User: What surface does this 66-residue minibinder cover on its target, an AAA domain-containing protein from Pseudomonas?

Target: MQMNVIRGERATGKTTKLRELAQAAGLAEEEIIHADFFEDDEIEMLVRNRLAKGAKVVCINDCYEATVTHLTRADSSFPADVIIHAVVRA

Starting binder: EEQERLLNEVLEEMAAAFGDPFAIAVRDYAFLIRNRSWRATARQQQQIVERYRRRLQRRRRRRRRQ

The predicted pose of the binder on its target:
């Protein structure tokens, strides 16, 4: 899997970029994972469920660095053609 | 049957608590609850549901203060 992490000091500009990436990948807005509501293990489960439904691109909004670390440690268990876009909270 | 009824109650409460802008999060919670309660007793399922309900209520309070 390829991890594309979006960092920055501006909260609103990062979310706009994530929505653009989701739109470019053909994802509906409701397919974005809003990490603010979930723990890291729950976020992994949600990512895997998206992949089980056929997604090749997953978008995660407002996660933490720990979330990125968690998913990166599981990289070898994801298909090689998967792309994850993740916005990290400032 | 019983699991479906409990899940629908959680979904209705979540939708009431957050309104339409959070409908996406509600669907993800439904998946997580179903996944975690698959082999649970009814009592354990109620505890899982209550845990998520409390989490949502805390998030709702934070958003209203901002």
């Amino acid at each position: 899997m390829q991890m594309n992490v979006i960092r920055g000091e501006r909260a609103t500009g990062k979310t706009t970029k994530l929505r653009e990436l989701a739109q470019a990948a053909g994802l509906a807005e409701e397919e974005i994972i809003h990490a603010d509501f979930f723990e890291d293990d729950e976020i992994e489960m949600l990512v895997r469920n998206r992949l089980a439904k056929g997604a090749k691109v997953v978008c995660i909004n407002d996660c933490y660095e720990a979330t990125v670390t968690h998913l990166t440690r599981a990289d070898s268990s994801f298909p090689a053609d998967v792309i994850i876009h993740a916005v990290v909270r400032a | 049957e019983e699991q479906e009824r409990l899940l629908n109650e959680v979904l209705e409460e979540m939708a009431a608590a957050f309104g339409d802008p959070f409908a996406i999060a509600v669907r993800d919670y439904a998946f997580l609850i179903r996944n975690r309660s698959w082999r649970a007793t009814a009592r354990q399922q109620q505890q899982i549901v209550e845990r998520y309900r409390r989490r949502l209520q805390r998030r709702r309070r934070r958003r209203r203060r901002q």

Reply: It covers a largely helical stretch from Glu29 to Arg50. There the target's hydrophobic Phe37, Phe38, Met45 and Leu46 lie among acidic residues, including Asp36, Asp41 and Glu42. The binder's second helix makes most of the contacts, and its third adds polar ones. All structures and outcomes here are computed, not measured, with each effect judged by comparing how predicted interfaces score.

User: What do L32I and N35M do together?

Reply: The pair is predicted to improve binding and becomes the baseline, the design that later rounds build on. Both sit in helix 2. Ile32 meets the same target residues as leucine did, Phe38, Glu42, Met45 and Leu46, while Met35 keeps asparagine's contact with Met45. The hydrophobic fit may be better, but neither substitution can be credited alone.

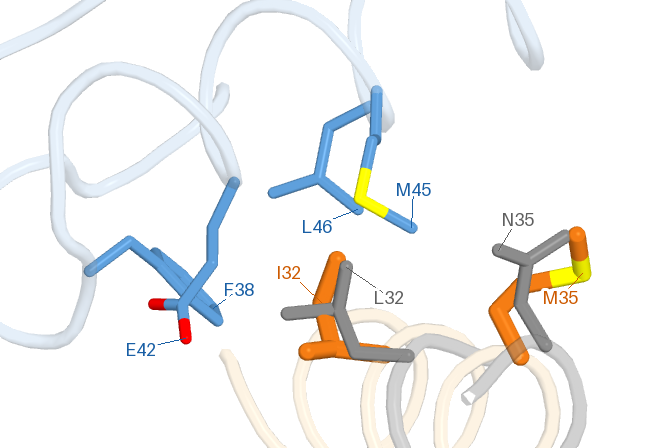
L32I and N35M beside target Phe38, Glu42, Met45 and Leu46, with old side chains gray, new ones orange and target residues blue. These views use one predicted model apiece and draw its polar contacts as dashes; only those that persist from model to model count as bonds in the text.

User: How does D28V fare?

Reply: It ranks far worse. In helix 2, the binder's Asp28 lies against target Phe38 and Leu46 and forms a salt bridge with Arg50. With valine, the model cannot place the binder reliably. Losing the charge and adding a branched residue less suited to helices may both matter.

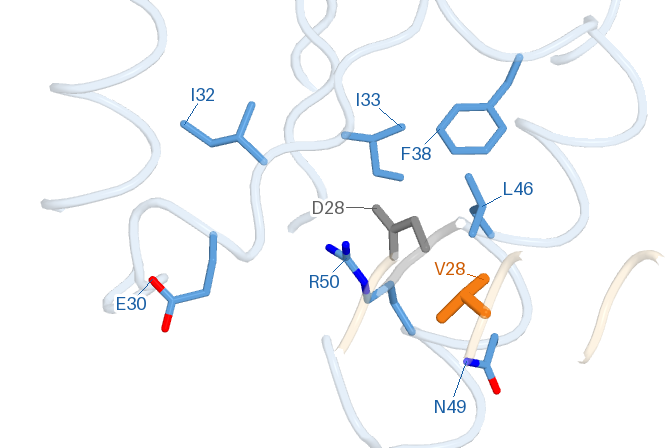
D28V with target Phe38, Leu46 and Arg50.

User: And F22I with D28S?

Reply: This variant ranks lower. Ile22, in helix 2, still touches target Phe37 as phenylalanine did. Ser28 stays against target Phe38 and Leu46 but lacks the bridge to Arg50, a plausible cost, though either substitution could contribute.

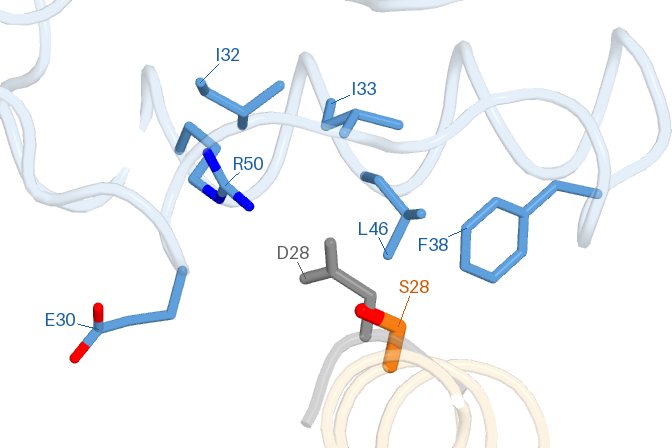
D28S near target Phe38, Leu46 and Arg50.

User: What about R36M and R62Y?

Reply: They are predicted to impair binding. The binder's Arg36, in helix 2, pairs with target Asp41 and Glu42, whereas methionine finds no lasting partner. Position 62, in helix 3, has no stable target contact before or after, so the lost salt bridges are the likelier cause.

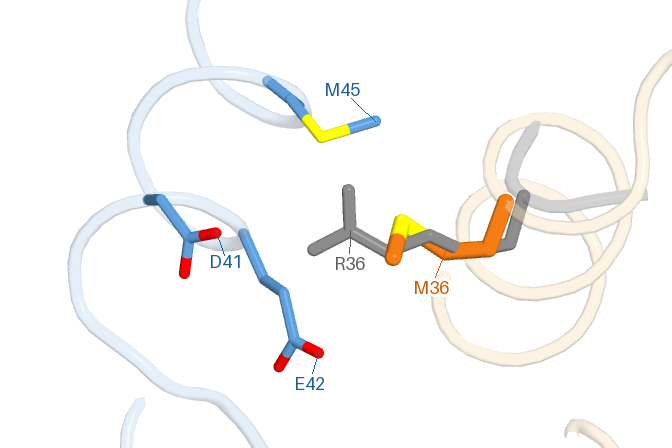
R36M with target Asp41, Glu42 and Met45.

User: What happens with Y29F and L56K?

Reply: The design is far less likely to bind, by the model. In the baseline, Tyr29 of helix 2 rests on target Phe37 and Phe38, and Leu56 of helix 3 on Phe37. The variant has no dependable placement, so contacts cannot show whether the missing hydroxyl or the added charge is responsible.

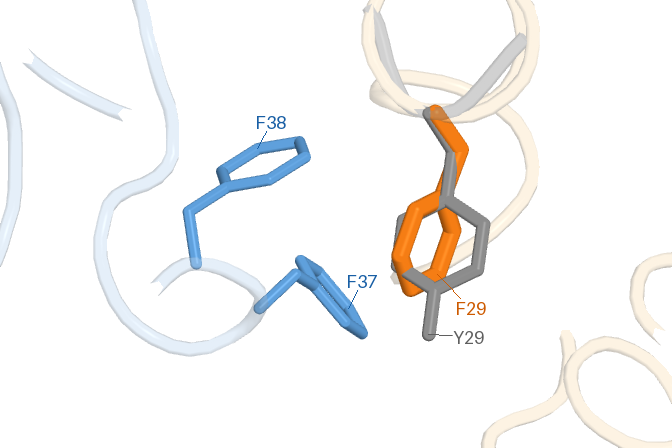
Y29F beside target Phe37 and Phe38.

User: How do F31W and R36E compare with the baseline?

Reply: Together they are inferior by the score. Trp31, in helix 2, keeps phenylalanine's contacts with target Met45, Leu46 and Asn49. Glu36 gives up the bridges to target Asp41 and Glu42 and may be repelled by them. The binder's Ile32 and Met35 also lose touch with target Met45.

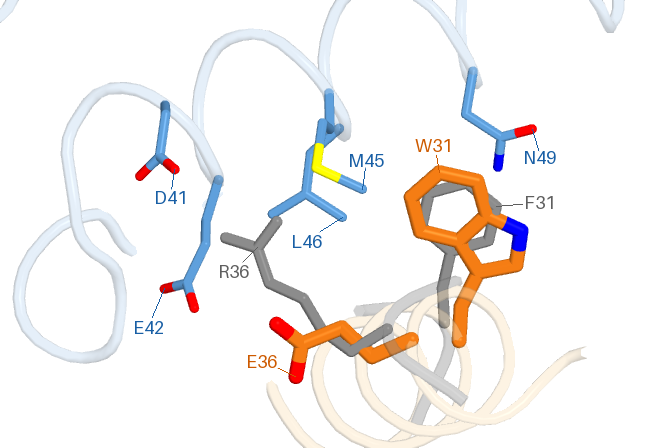
F31W and R36E with target Asp41, Glu42, Met45, Leu46 and Asn49.

User: What does D28P do?

Reply: It ranks much lower. Proline cannot reproduce the aspartate's salt bridge with target Arg50, and the model settles on no clear binding arrangement. Having no backbone amide hydrogen, proline may also distort helix 2.

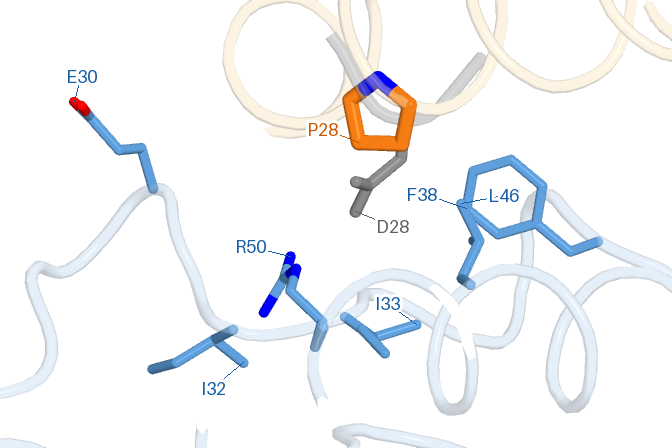
D28P alongside target Phe38, Leu46 and Arg50.

User: And F22I with R59Y?

Reply: That combination ranks worse. In the baseline, Arg59 of helix 3 hydrogen-bonds to the backbone of target Asp36, touches Phe37 and pairs with Glu39. Tyrosine lies against Asp36 and Phe37 without those polar links. Binder position 22 also loses its hold on Phe37, so the cost may be shared.

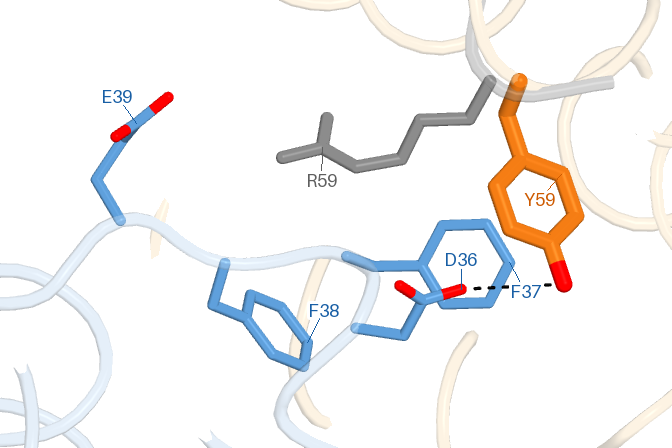
R59Y with target Asp36, Phe37, Phe38 and Glu39.

User: What about F22L alone?

Reply: Leucine is predicted to impair binding. It still touches target Phe37, so the contacts alone do not explain the drop. The binder's phenylalanine may simply fit that ring better than an aliphatic side chain does.

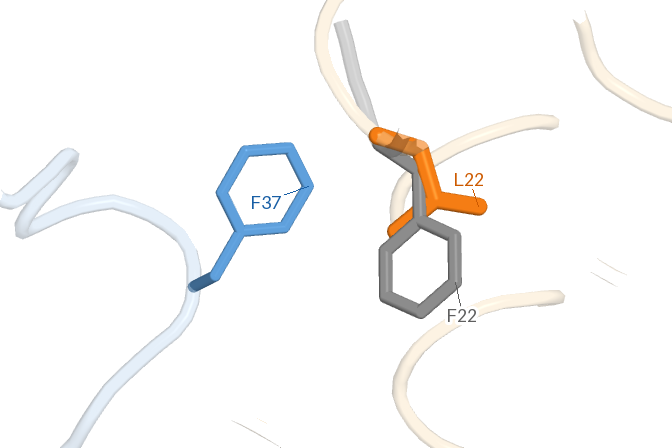
F22L next to target Phe37.

User: How does the round with A25Y and R27Y turn out?

Reply: By the model, this variant is less likely to bind. Both are in helix 2. Tyr25 adds target His34 to alanine's contact with Phe37, while Tyr27 loses arginine's faint contact with target Glu30. The binder's Phe31 comes away from target Leu46, and its Ile32 from Phe38, suggesting that added bulk shifts the helix.

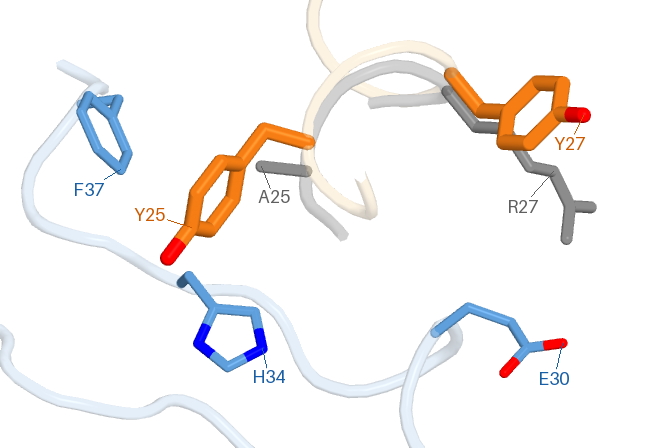
A25Y and R27Y with target Glu30, His34 and Phe37.

User: What follows from D28E and Y29K?

Reply: They rank far worse. The baseline's Asp28 bridges to target Arg50 and its Tyr29 covers Phe37 and Phe38, but the variant's position is uncertain. Glutamate keeps the charge with a longer reach, and lysine replaces an aromatic ring with a charged chain; either could spoil the fit.

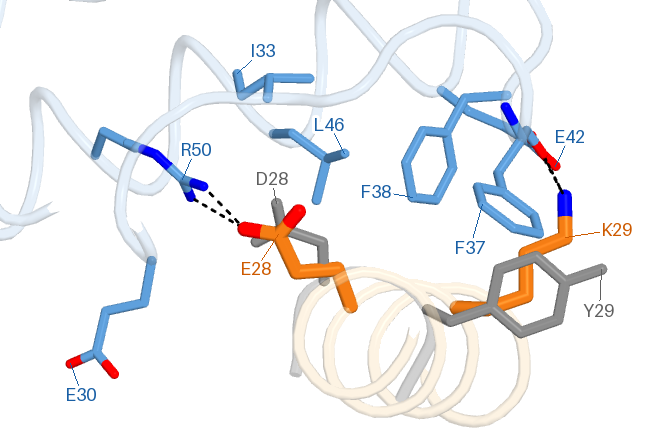
D28E and Y29K among target Phe37, Phe38, Leu46 and Arg50.

User: What about M35A and L56T?

Reply: This pair ranks higher and becomes the baseline. Ala35 only grazes target Met45, where methionine rested against it, and Thr56 drops leucine's contact with target Phe37. Meanwhile the binder's Met14, in helix 1, reaches Phe37, and its Ala25 gains Phe38. Smaller side chains may let the binder settle around those rings, though the two effects cannot be separated.

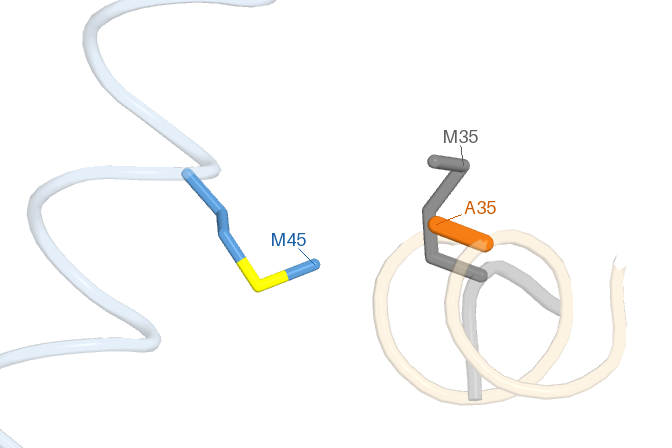
M35A beside target Met45.

User: How do Y29M and Y52R fare?

Reply: They are predicted to impair binding severely. The binder's Tyr29 contacts target Phe37 and Phe38, and its Tyr52, in helix 3, hydrogen-bonds to Glu42. With both replaced, no trustworthy complex emerges, and either loss could be responsible.

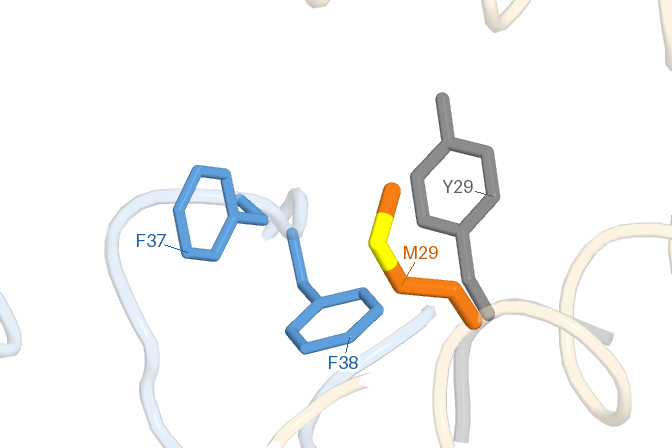
Y29M with target Phe37 and Phe38.

User: And I24L?

Reply: It is superior by the score and is carried into the baseline. In the preceding design, Ile24 of helix 2 touches only target His34; leucine reaches Glu29 and Glu30 as well. Branching farther from the backbone seems to suit this edge of the site.

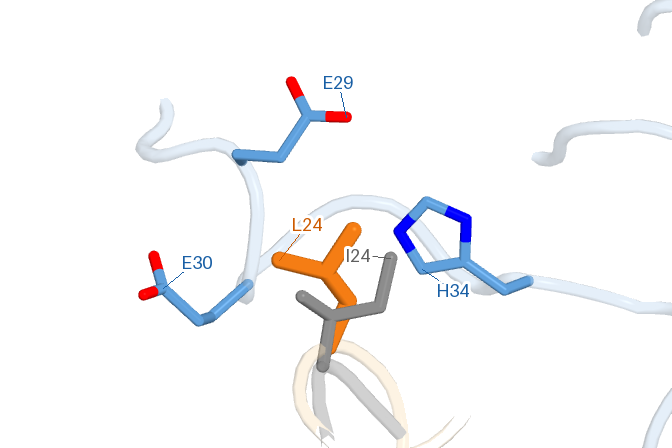
I24L near target Glu29, Glu30 and His34.

User: What does Y52R do by itself?

Reply: It ranks far lower. The hydrogen bond to target Glu42 disappears, and arginine merely brushes Asp36 and Phe37. The binder's Tyr29 also loses Phe37, and its Arg55 loses both a bond to the Phe37 backbone and a salt bridge with Glu42. Tyr52 thus appears to support a wider network.

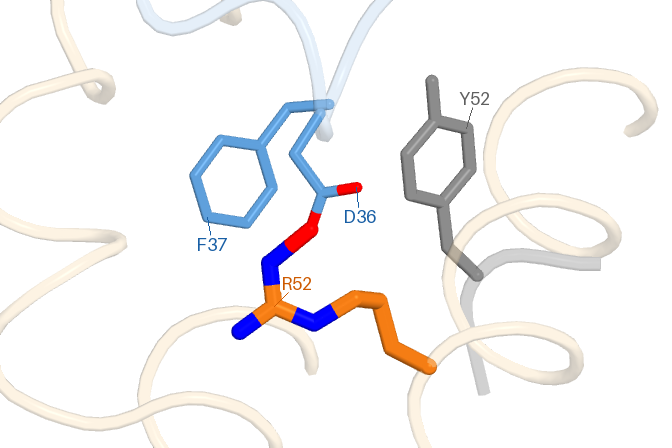
Y52R with target Asp36 and Phe37, the old binder laid onto the new pose.

User: What about A25P with Y29M?

Reply: The result is far inferior by the score. The binder's Ala25 and Tyr29 both nestle against target Phe37 and Phe38, and the variant cannot be placed with confidence. A disturbed helix, a lost ring or both could account for that.

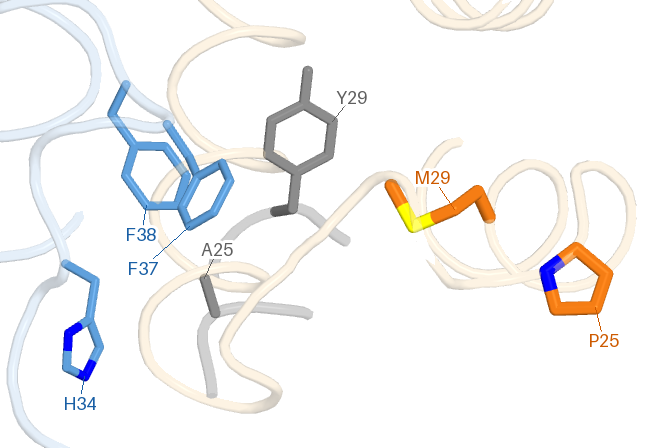
A25P and Y29M laid onto the earlier design's pose, with target His34, Phe37 and Phe38.

User: And A25P alone?

Reply: It too ranks far worse, so proline suffices even with binder Tyr29 present. Alanine fits against target Phe37 and Phe38, whereas proline leaves the docking unresolved, probably by disturbing helix 2 where it meets those rings.

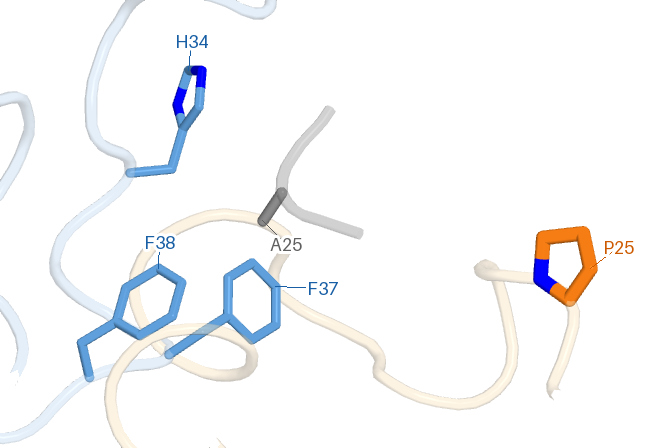
A25P laid onto the earlier design's pose, beside target His34, Phe37 and Phe38.

User: How does F22W do?

Reply: The model makes it much less likely to bind. Tryptophan retains the contact with target Phe37, binder Tyr29 gains a hydrogen bond to that residue's backbone, and binder Arg55 gains a salt bridge with target Glu39. These contacts do not explain the fall, though the larger ring may fit poorly.

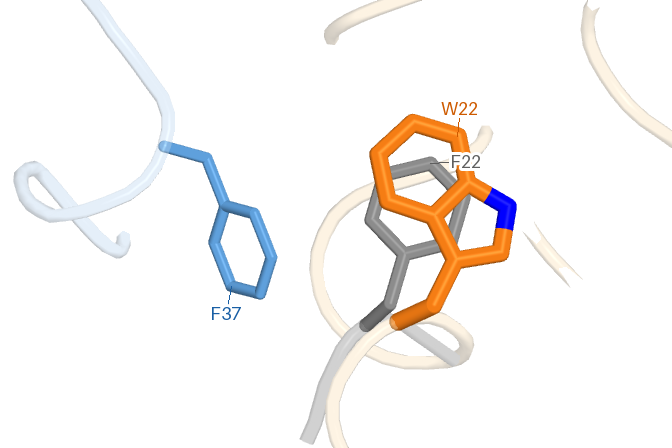
F22W next to target Phe37.

User: Which design ranks best overall?

Reply: The one carrying I24L, L32I, N35A and L56T relative to the start. It ranks far better than the starting binder, and its interface is predicted with confidence.

Final binder: EEQERLLNEVLEEMAAAFGDPFALAVRDYAFIIRARSWRATARQQQQIVERYRRRTQRRRRRRRRQ

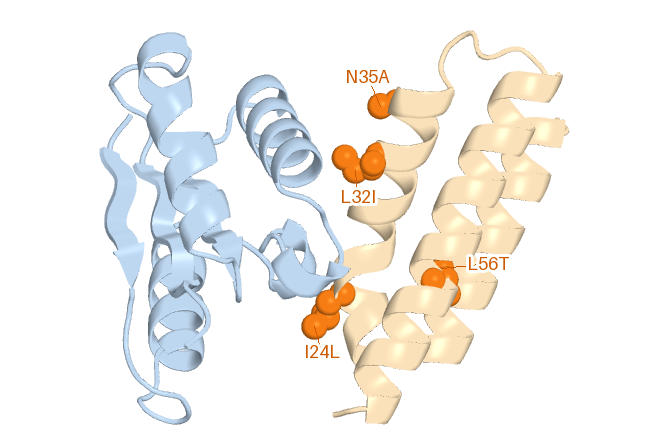
The whole final complex, with the target pale blue, the binder pale orange and side chains that differ from the start as orange spheres.

User: What does this target want from a binder?

Reply: The predictions favor a hydrophobic cradle around target Phe37 and Phe38, built from the binder's Met14, Phe18, Phe22, a small Ala25 and Tyr29. Phenylalanine outranks both leucine and tryptophan at 22, while the case for Tyr29 rests on paired substitutions. Leucine is preferred to isoleucine at 24, and binder Phe31 and Ile32 cover the area around target Leu46. Positions 35 and 56 can be small.

Around that core, the favored designs keep specific polar partners: binder Asp28 for target Arg50, binder Arg36 for Asp41 and Glu42, binder Tyr52 and Arg55 for Glu42, and binder Arg55 and Arg59 for the backbone around target Phe37.

The predictions argue against proline at binder positions 25 or 28, valine at 28, tryptophan at 22 and arginine at 52. Less directly, they also discourage bulk at 25 and giving up the arginines at 36 and 59.